# Nanobody variants against a Levilactobacillus helix-turn-helix regulator

The target is a helix-turn-helix transcriptional regulator from Levilactobacillus.

Target sequence: MKLKSIDDYADDLRQEDPNFDAKLADAEMNLKIAMGVKNLRAELGLTQKQFAELVGKSTSTIARIETGFDKASSQTLIDIAIKTHRTLNVQFDKIDVSMN

Starting nanobody, numbered sequentially: QVQLVESGGGLVQAGGSLRLSCAASGFRFRPILMGWYRQAPGKQRELVAAILVSGIIIYADFVEGRFTISRGNAKNTVYLQMNSLSVEDTAVYYCATGTTPSLRIGMDYWGQGTQVTVSS

The predicted pose of the binder on its target:
């Protein structure tokens, strides 16, 4: 008998919560942003405090963003890009669905 | 190096409780999945509970409200409170994490396991 996977249980939850995928996608985006911010800070060789000072934010703001739990506003990301001399790129890619 | 260390296993009488803990270290970023699996002798490893990065919690059907998964606020720690234990819950319990953003892939790091034995 096949045991249910996490994905199988998630399908059950989707039936009960129409916002399941939106919540997960939101959390995944926050994690991707956290990865990007942390990687940029590491590239610059800065502590969270030093990075916060560079980009004009509080240290707690940077720390919260880097946890992946809190949303970074578009303005915060723009400020980070400007102050670090980076461009901010947004791409909407088509999901590849194989058809047969 | 990713490390998952379980603790809290042991021998308990039926109807009793145990609290399992898992300390996770070596991750650069918070895993998308954290949770618990179990394996009894001669059986397949099966999901017990998982918590997604979104905060959504999944429990296997056999849990039937008896177990509670939670995560620590300041550390990559996950807990499993197990109540109303029965002999059928006897197994090695593994902490696991999933770092790939795909529920189909599931868990990709595993602890060594902790034995839970429920008597009589």
């Amino acid at each position: 008998m096949k045991l249910k996977s996490i994905d199988d249980y998630a399908d059950d939850l989707r039936q009960e919560d129409p916002n399941f995928d939106a919540k997960l996608a939101d959390a995944e985006m926050n994690l991707k942003i956290a990865m990007g911010v942390k990687n940029l800070r590491a590239e610059l060789g800065l502590t969270q405090k030093q990075f916060a000072e560079l980009v004009g934010k509080s240290t707690s703001t940077i720390a919260r963003i880097e946890t992946g739990f809190d949303k970074a506003s578009s303005q915060t990301l723009i400020d980070i890009a400007i102050k670090t001399h980076r461009t901010l790129n947004v791409q909407f890619d088509k999901i590849d669905v194989s058809m047969n | 190096q990713v490390q998952l260390v379980e603790s809290g296993g042991g021998l308990v009488q039926a109807g009793g409780s145990l609290r399992l803990s898992c300390a996770a270290s070596g991750f650069r970023f918070r895993p998308i999945l954290m949770g618990w699996y179990r394996q009894a002798p001669g059986k397949q490893r099966e999901l017990v509970a998982a918590i997604l990065v979104s905060g959504i919690i999944i429990y296997a059907d056999f849990v039937e409200g008896r177990f509670t998964i939670s995560r620590g606020n300041a550390k990559n720690t996950v807990y499993l409170q197990m109540n109303s234990l029965s002999v059928e819950d006897t197994a090695v319990y593994y902490c696991a994490t999933g770092t790939t953003p795909s529920l189909r892939i599931g868990m990709d790091y595993w602890g060594q396991g902790t034995q839970v034995t429920v008597s009589s």

All structures and binding outcomes here are predictions, with no experimental measurements behind them.

## 1. Design R30I/I32Q/L103R

Predicted binding improves with R30I/I32Q/L103R. In CDR3, L103 lies against target I6, D7, F20 and L24, whereas R103 meets target D21 and L24 and makes a backbone hydrogen bond with R14. Arginine may suit the acidic D21, though no swap is tested alone. In CDR1, Q32 rests on target L31, where isoleucine only grazed E28, and I30 gives up arginine's contact with target F69. All three swaps are carried forward.

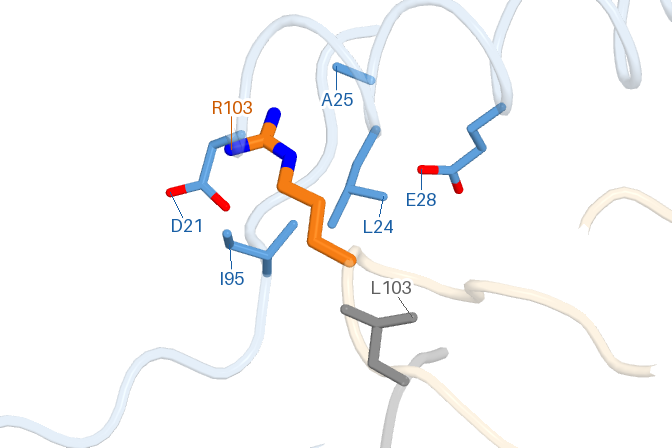
L103R near target D21, L24 and I95, with the old binder laid onto the new pose (old side chain gray, new orange, target residues blue). Dashes in these pictures mark polar contacts in a single prediction; only those that persist from model to model count as bonds in the text.

## 2. Design R28P/A50V/L52W

As a variant of the best design so far, R28P/A50V/L52W is a weaker predicted binder. In CDR2, V50 and W52 turn marginal contacts with target I6 and L24 into packing. In CDR1, however, P28 loses arginine's hydrogen bonds to target K38 and N39. Proline lacks an amide hydrogen and restricts the backbone, which may cost more than the added packing returns.

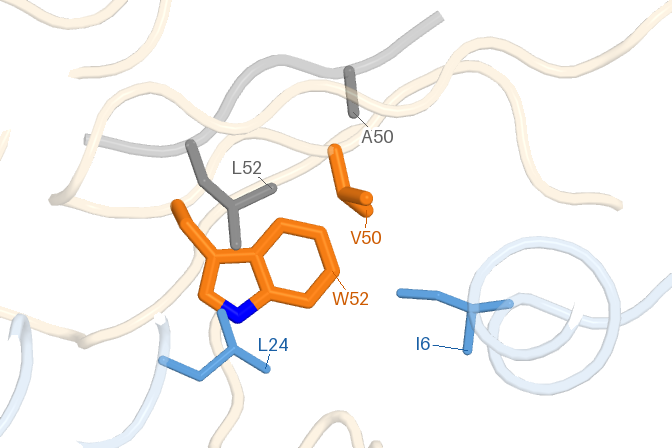
L52W and A50V beside target I6 and L24.

## 3. Design R28N/F29L/V53Q/G106V

The prediction marks R28N/F29L/V53Q/G106V as affinity-enhancing. In CDR2, Q53 keeps valine's contacts with target A27 and F69, adds L31, and hydrogen-bonds to the backbone of A27 and G68. These additions plausibly outweigh the losses in CDR1, where N28 keeps the bond to target K38 but not N39, and L29 lets go of target L31 and K38. Binder position 106 makes no lasting contact either way. All four swaps are kept.

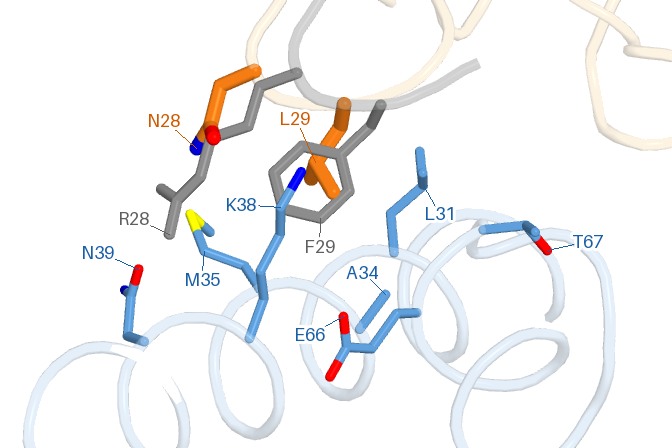
F29L and R28N near target L31, A34, M35, K38 and N39.

## 4. Design S54R/I57E/Y59Q

Applied to this binder, S54R/I57E/Y59Q yields looser predicted binding. In CDR2, R54 trades serine's contact with target K23 for a salt bridge to D26, while neighbouring Q53 loses its hydrogen bond to target A27. Binder positions 57 and 59 still only skim target L13 and Y9. An exposed salt bridge often contributes little, and this one may not repay the disturbance to the loop.

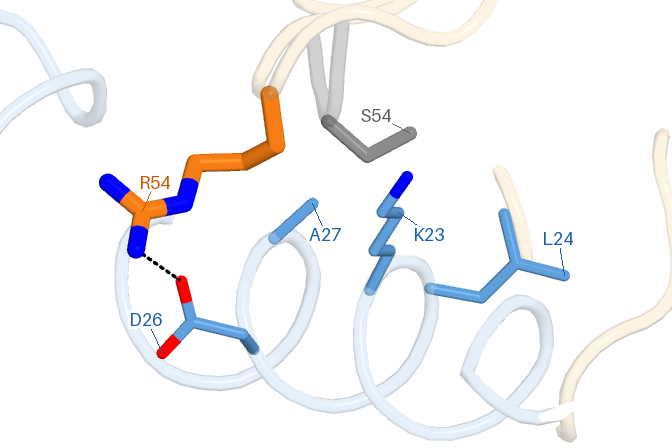
S54R beside target K23 and D26.

## 5. Design Q53H/I56W/R103V

Carrying Q53H/I56W/R103V, the binder is predicted to interact far more weakly than the best design so far. H53 retains the hydrogen bond to target G68 but loses the one to A27, along with the L31 contact. W56 exchanges target L24 for D17, and V103 exchanges target I95 for D21. Rigid rings may fit CDR2 less well than the side chains they replace, although the lost arginine could also matter.

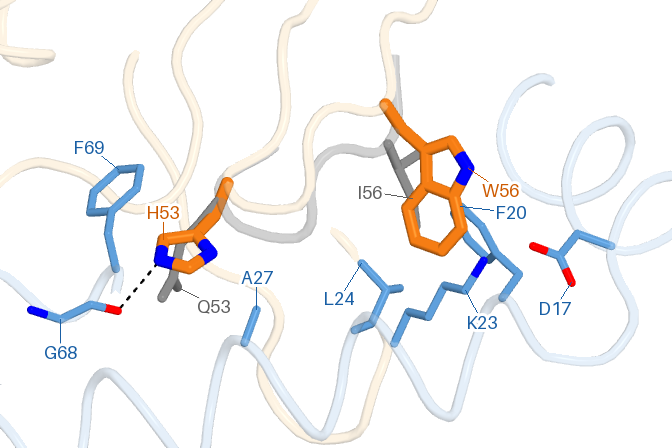
Q53H and I56W among target D17, F20, K23, A27, G68 and F69.

## 6. Design L29E/R103Y/I105Y

L29E/R103Y/I105Y is a predicted loss for binding. E29 keeps target M35 but loses A34, bringing a charge to a largely nonpolar patch. Y103 abandons target R14, L24 and I95 for M99. Y105 adds packing on target D7 and A10 to isoleucine's contact with I6, apparently too little to compensate.

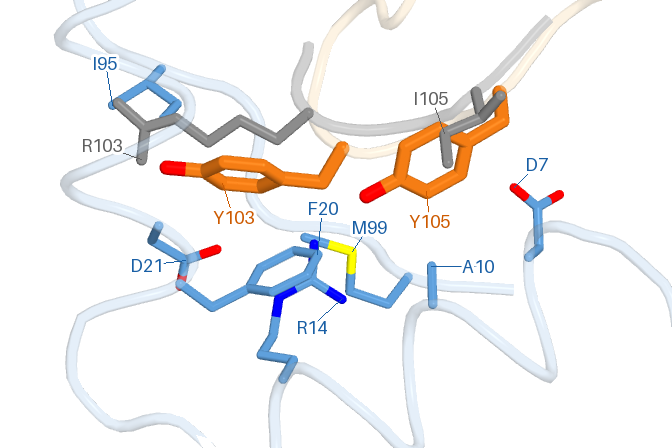
I105Y and R103Y near target D7, A10, R14 and M99.

## 7. Design L29Y/Q32W/Q53M

Predicted binding holds with L29Y/Q32W/Q53M. Y29 exchanges target A34 for K38, and W32 spreads from target L31 onto A27 and E28. M53 stays against target L31 and F69 but forfeits glutamine's hydrogen bonds. Broader packing may balance the lost polar contacts. The swaps are not carried forward.

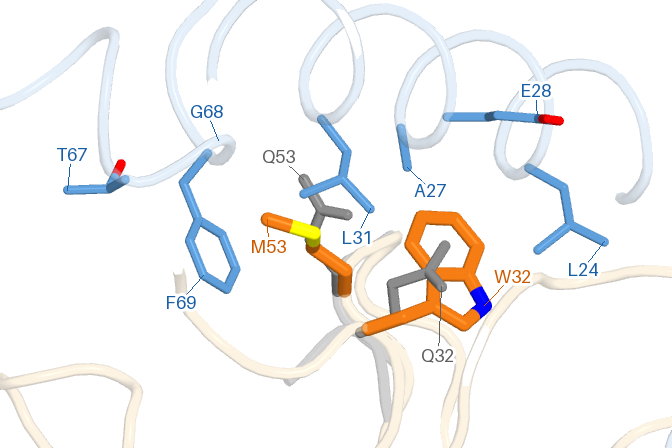
Q53M and Q32W near target A27, E28, L31, G68 and F69.

## 8. Design L52I/Q53V/S54Y

The L52I/Q53V/S54Y variant is expected to bind about as well as the best design so far. I52 packs against target I6, where leucine only brushed L24. V53 lies on target L24 and A27 without hydrogen bonds, and Y54 loses serine's contact with target K23. Binder Q32 takes over the bond to the target G68 backbone, which may cushion these losses. Design 3 remains the reference.

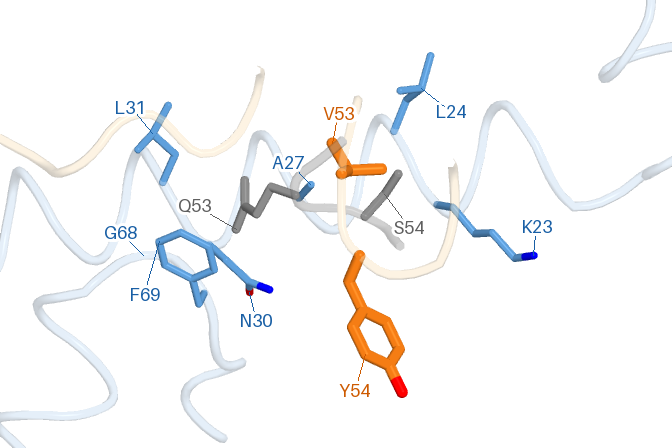
Q53V and S54Y near target K23, L24, A27 and G68.

## 9. Design L29F/L33V/I57P

L29F/L33V/I57P is computed to enhance affinity. Back at position 29, phenylalanine covers target L31, A34, M35, K38 and T67, whereas leucine reached only A34 and M35. Neighbouring binder I30 gains a backbone-to-backbone hydrogen bond with target T67. V33 loses a faint contact with target I6, and P57, like isoleucine, only grazes target L13. The ring is the likeliest contributor, though the other swaps may shape the loops. All three are carried forward.

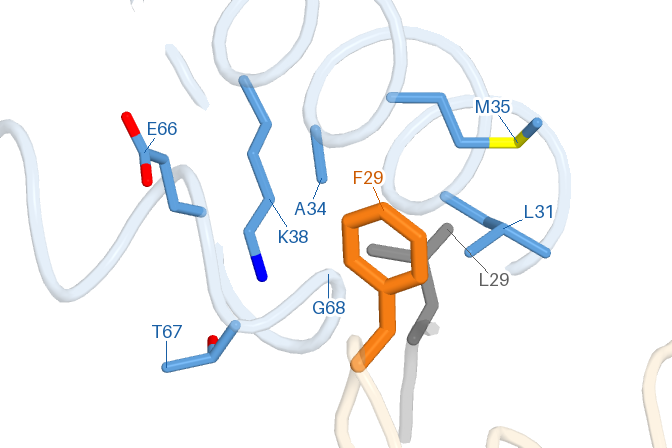
L29F among target L31, A34, M35, K38 and T67.

## 10. Design Q32W/Y59V/R104Y

On this background, Q32W/Y59V/R104Y yields a far looser binder in the prediction. W32 adds target L24 and E28 but loses glutamine's hydrogen bond to G68, and binder F29 slips off target A34 and K38. In CDR3, Y104 moves from target M99 to L3 and S5, while binder position 59 stays peripheral. Design 7 tolerates Q32W, so the cost may depend on its neighbours or come from the other swaps.

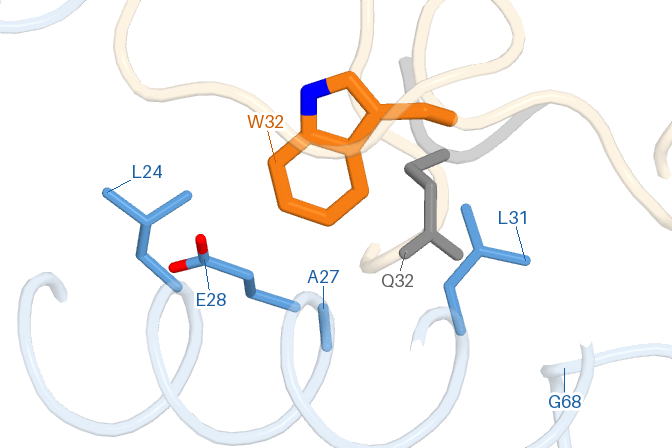
Q32W beside target L24, A27, E28, L31 and G68.

## 11. Design L52W/Q53Y/R103F

With L52W/Q53Y/R103F, the modelled interaction is much weaker than that of the best design so far. W52 reaches only the same target F20 and L24 as leucine. Y53 shifts from target A27 and F69 to L31, T67 and G68, and F103 loses the backbone bond to target R14. Binder N28 and F29 also shed contacts, suggesting that added bulk in CDR2 unsettles CDR1.

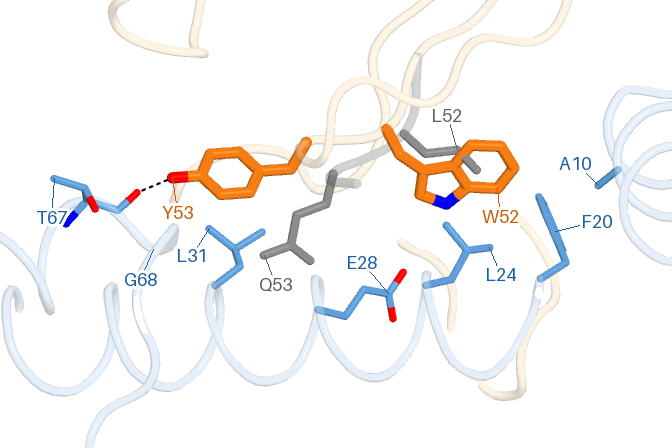
Q53Y and L52W near target F20, L24, L31, T67 and G68, with the old binder laid onto the new pose.

## 12. Design A50Y/Q53Y/S54Q/I56W

A50Y/Q53Y/S54Q/I56W is a large loss for predicted binding. Every swap enlarges a CDR2 residue, in a stretch that previously met target F20, K23, A27 and F69 and brushed I6. Crowding is plausible, but the variant cannot be placed reliably on the target, so its contacts are unknown.

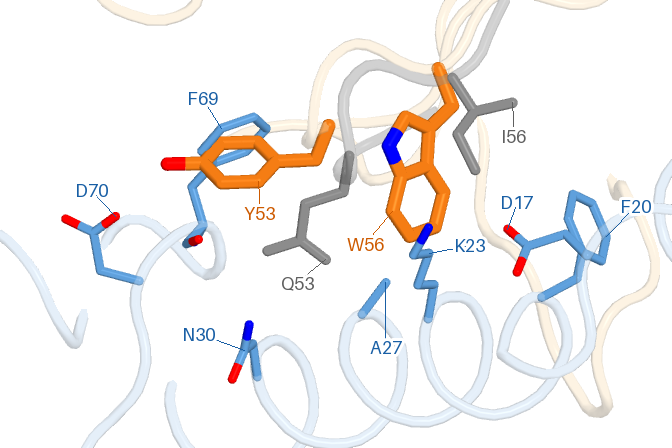
Q53Y and I56W near target F20, K23, A27 and F69, with the variant laid onto the earlier design's pose.

## 13. Design I56L/R103K/I105E

Predicted binding worsens sharply with I56L/R103K/I105E. Beforehand, I56 sits on target F20 and K23, R103 engages target R14, D21 and I95, and I105 touches target I6 and bonds to D7. Glutamate beside that aspartate could be repelled, but no dependable complex emerges, and the two conservative swaps cannot be cleared.

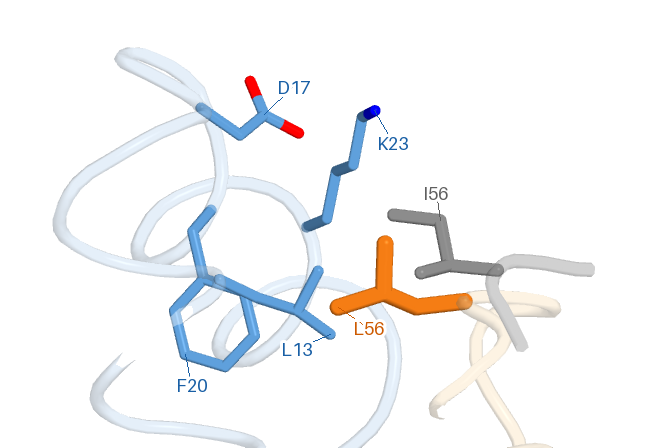
I56L near target L13, D17, F20 and K23.

## 14. Design N28D/I58V/T99L

Relative to the best design so far, N28D/I58V/T99L is a far weaker predicted binder. The swaps add a charge at the binder's contact with target K38, shorten the side chain lying on target Y9 and L13, and enlarge the CDR3 residue on target L31. The new binding geometry is uncertain, so contacts cannot explain the drop.

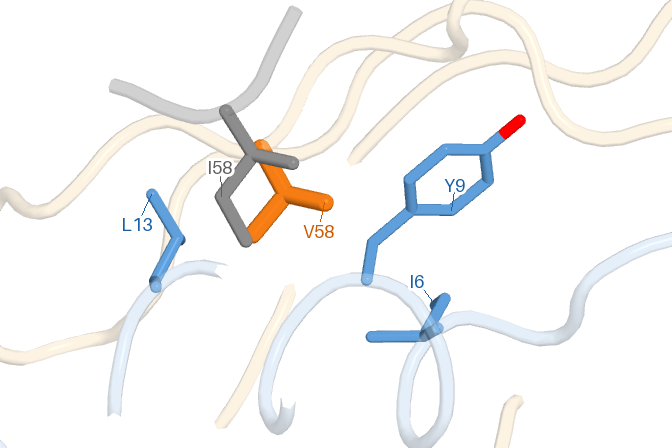
I58V beside target I6, Y9 and L13.

## 15. Design Q53F/S54D/T100D

The prediction labels Q53F/S54D/T100D strongly affinity-reducing. F53 rests on target L24 and A27 but lacks glutamine's bond to the F69 backbone. D54 leaves target K23, and D100 loses both threonine's packing and its hydrogen bond at target L24. Binder I30 also loses its bond to target T67. Aspartate is costly to desolvate, which may add to the damage.

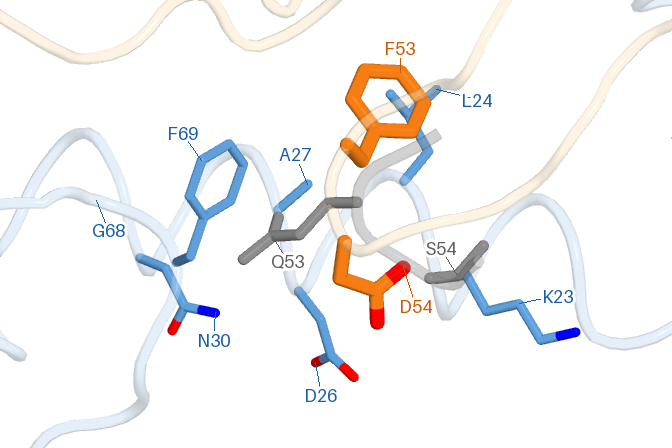
Q53F and S54D near target K23, L24, A27 and F69.

## 16. Design P31L/I56W/M107Y

Applying P31L/I56W/M107Y gives much looser computed binding. Binder P31 and M107 previously only skimmed target F69 and I6, respectively, while I56 lay on target F20 and K23. No trustworthy pose shows the new contacts. I56W also accompanies large losses in designs 5 and 12, making it a suspect, though never an isolated one.

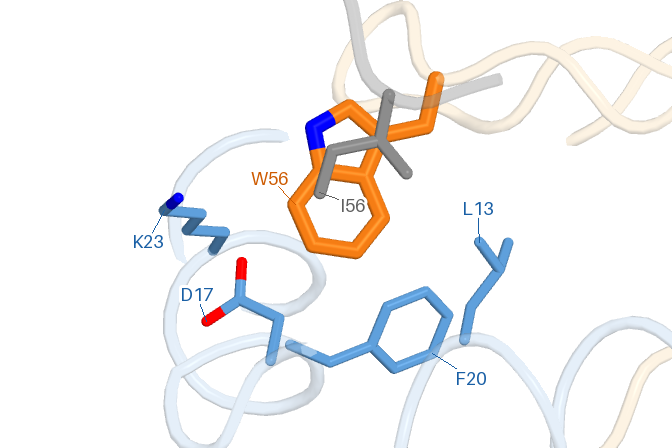
I56W near target L13, D17, F20 and K23.

## 17. Design N28K/P31V/Q32S

Carrying N28K/P31V/Q32S, the binder forms a far weaker predicted interaction than the best design so far. K28 loses the backbone bond to target K38, and V31 remains marginal. The short S32 gives up packing on target A27 and L31 and the bond to G68. Binder F29 also leaves target L31, A34 and M35, suggesting that much of CDR1 disengages.

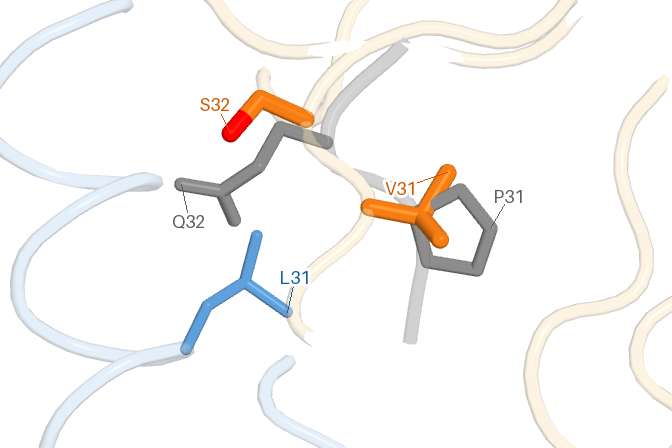
Q32S and P31V beside target L31, with the old binder laid onto the new pose.

## What the predictions favor

Design 9 is the overall best, with a confidently modelled interface and far better predicted binding than the start. It differs from the start by R28N/R30I/I32Q/L33V/V53Q/I57P/L103R/G106V.

Final sequence: QVQLVESGGGLVQAGGSLRLSCAASGFNFIPQVMGWYRQAPGKQRELVAAILQSGIPIYADFVEGRFTISRGNAKNTVYLQMNSLSVEDTAVYYCATGTTPSRRIVMDYWGQGTQVTVSS

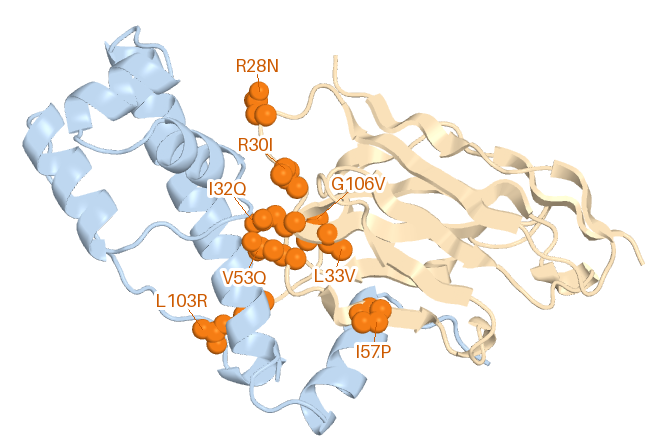
The whole final complex, with the target pale blue, the binder pale orange and side chains that differ from the start as orange spheres.

The predictions favor nonpolar packing on the target's helices, combined with hydrogen bonds to its backbone from T67 to F69. In CDR1, this means phenylalanine at 29 over target L31, A34 and M35, with I30 and Q32 supplying hydrogen bonds and N28 holding target K38. In CDR2, it means medium aliphatic side chains at 52, 56 and 58 against target Y9, L13, F20 and L24, a small serine at 54, and glutamine at 53, although methionine and valine there appear in neutral designs. In CDR3, T99, T100, R103 and I105 engage target L31, L24, R14 and I6, respectively. Framework L47 and D61, never varied, meet target K4, I6 and Y9.

Because swaps always come in groups, the warnings are inferences. The predictions disfavor aromatic rings at binder position 53, tryptophan at 52 or 56, replacement of R103, and acidic residues at packing positions such as 29, 100 and 105. Extra bulk appears to offer little when it displaces CDR1 or costs hydrogen bonds to the target's backbone.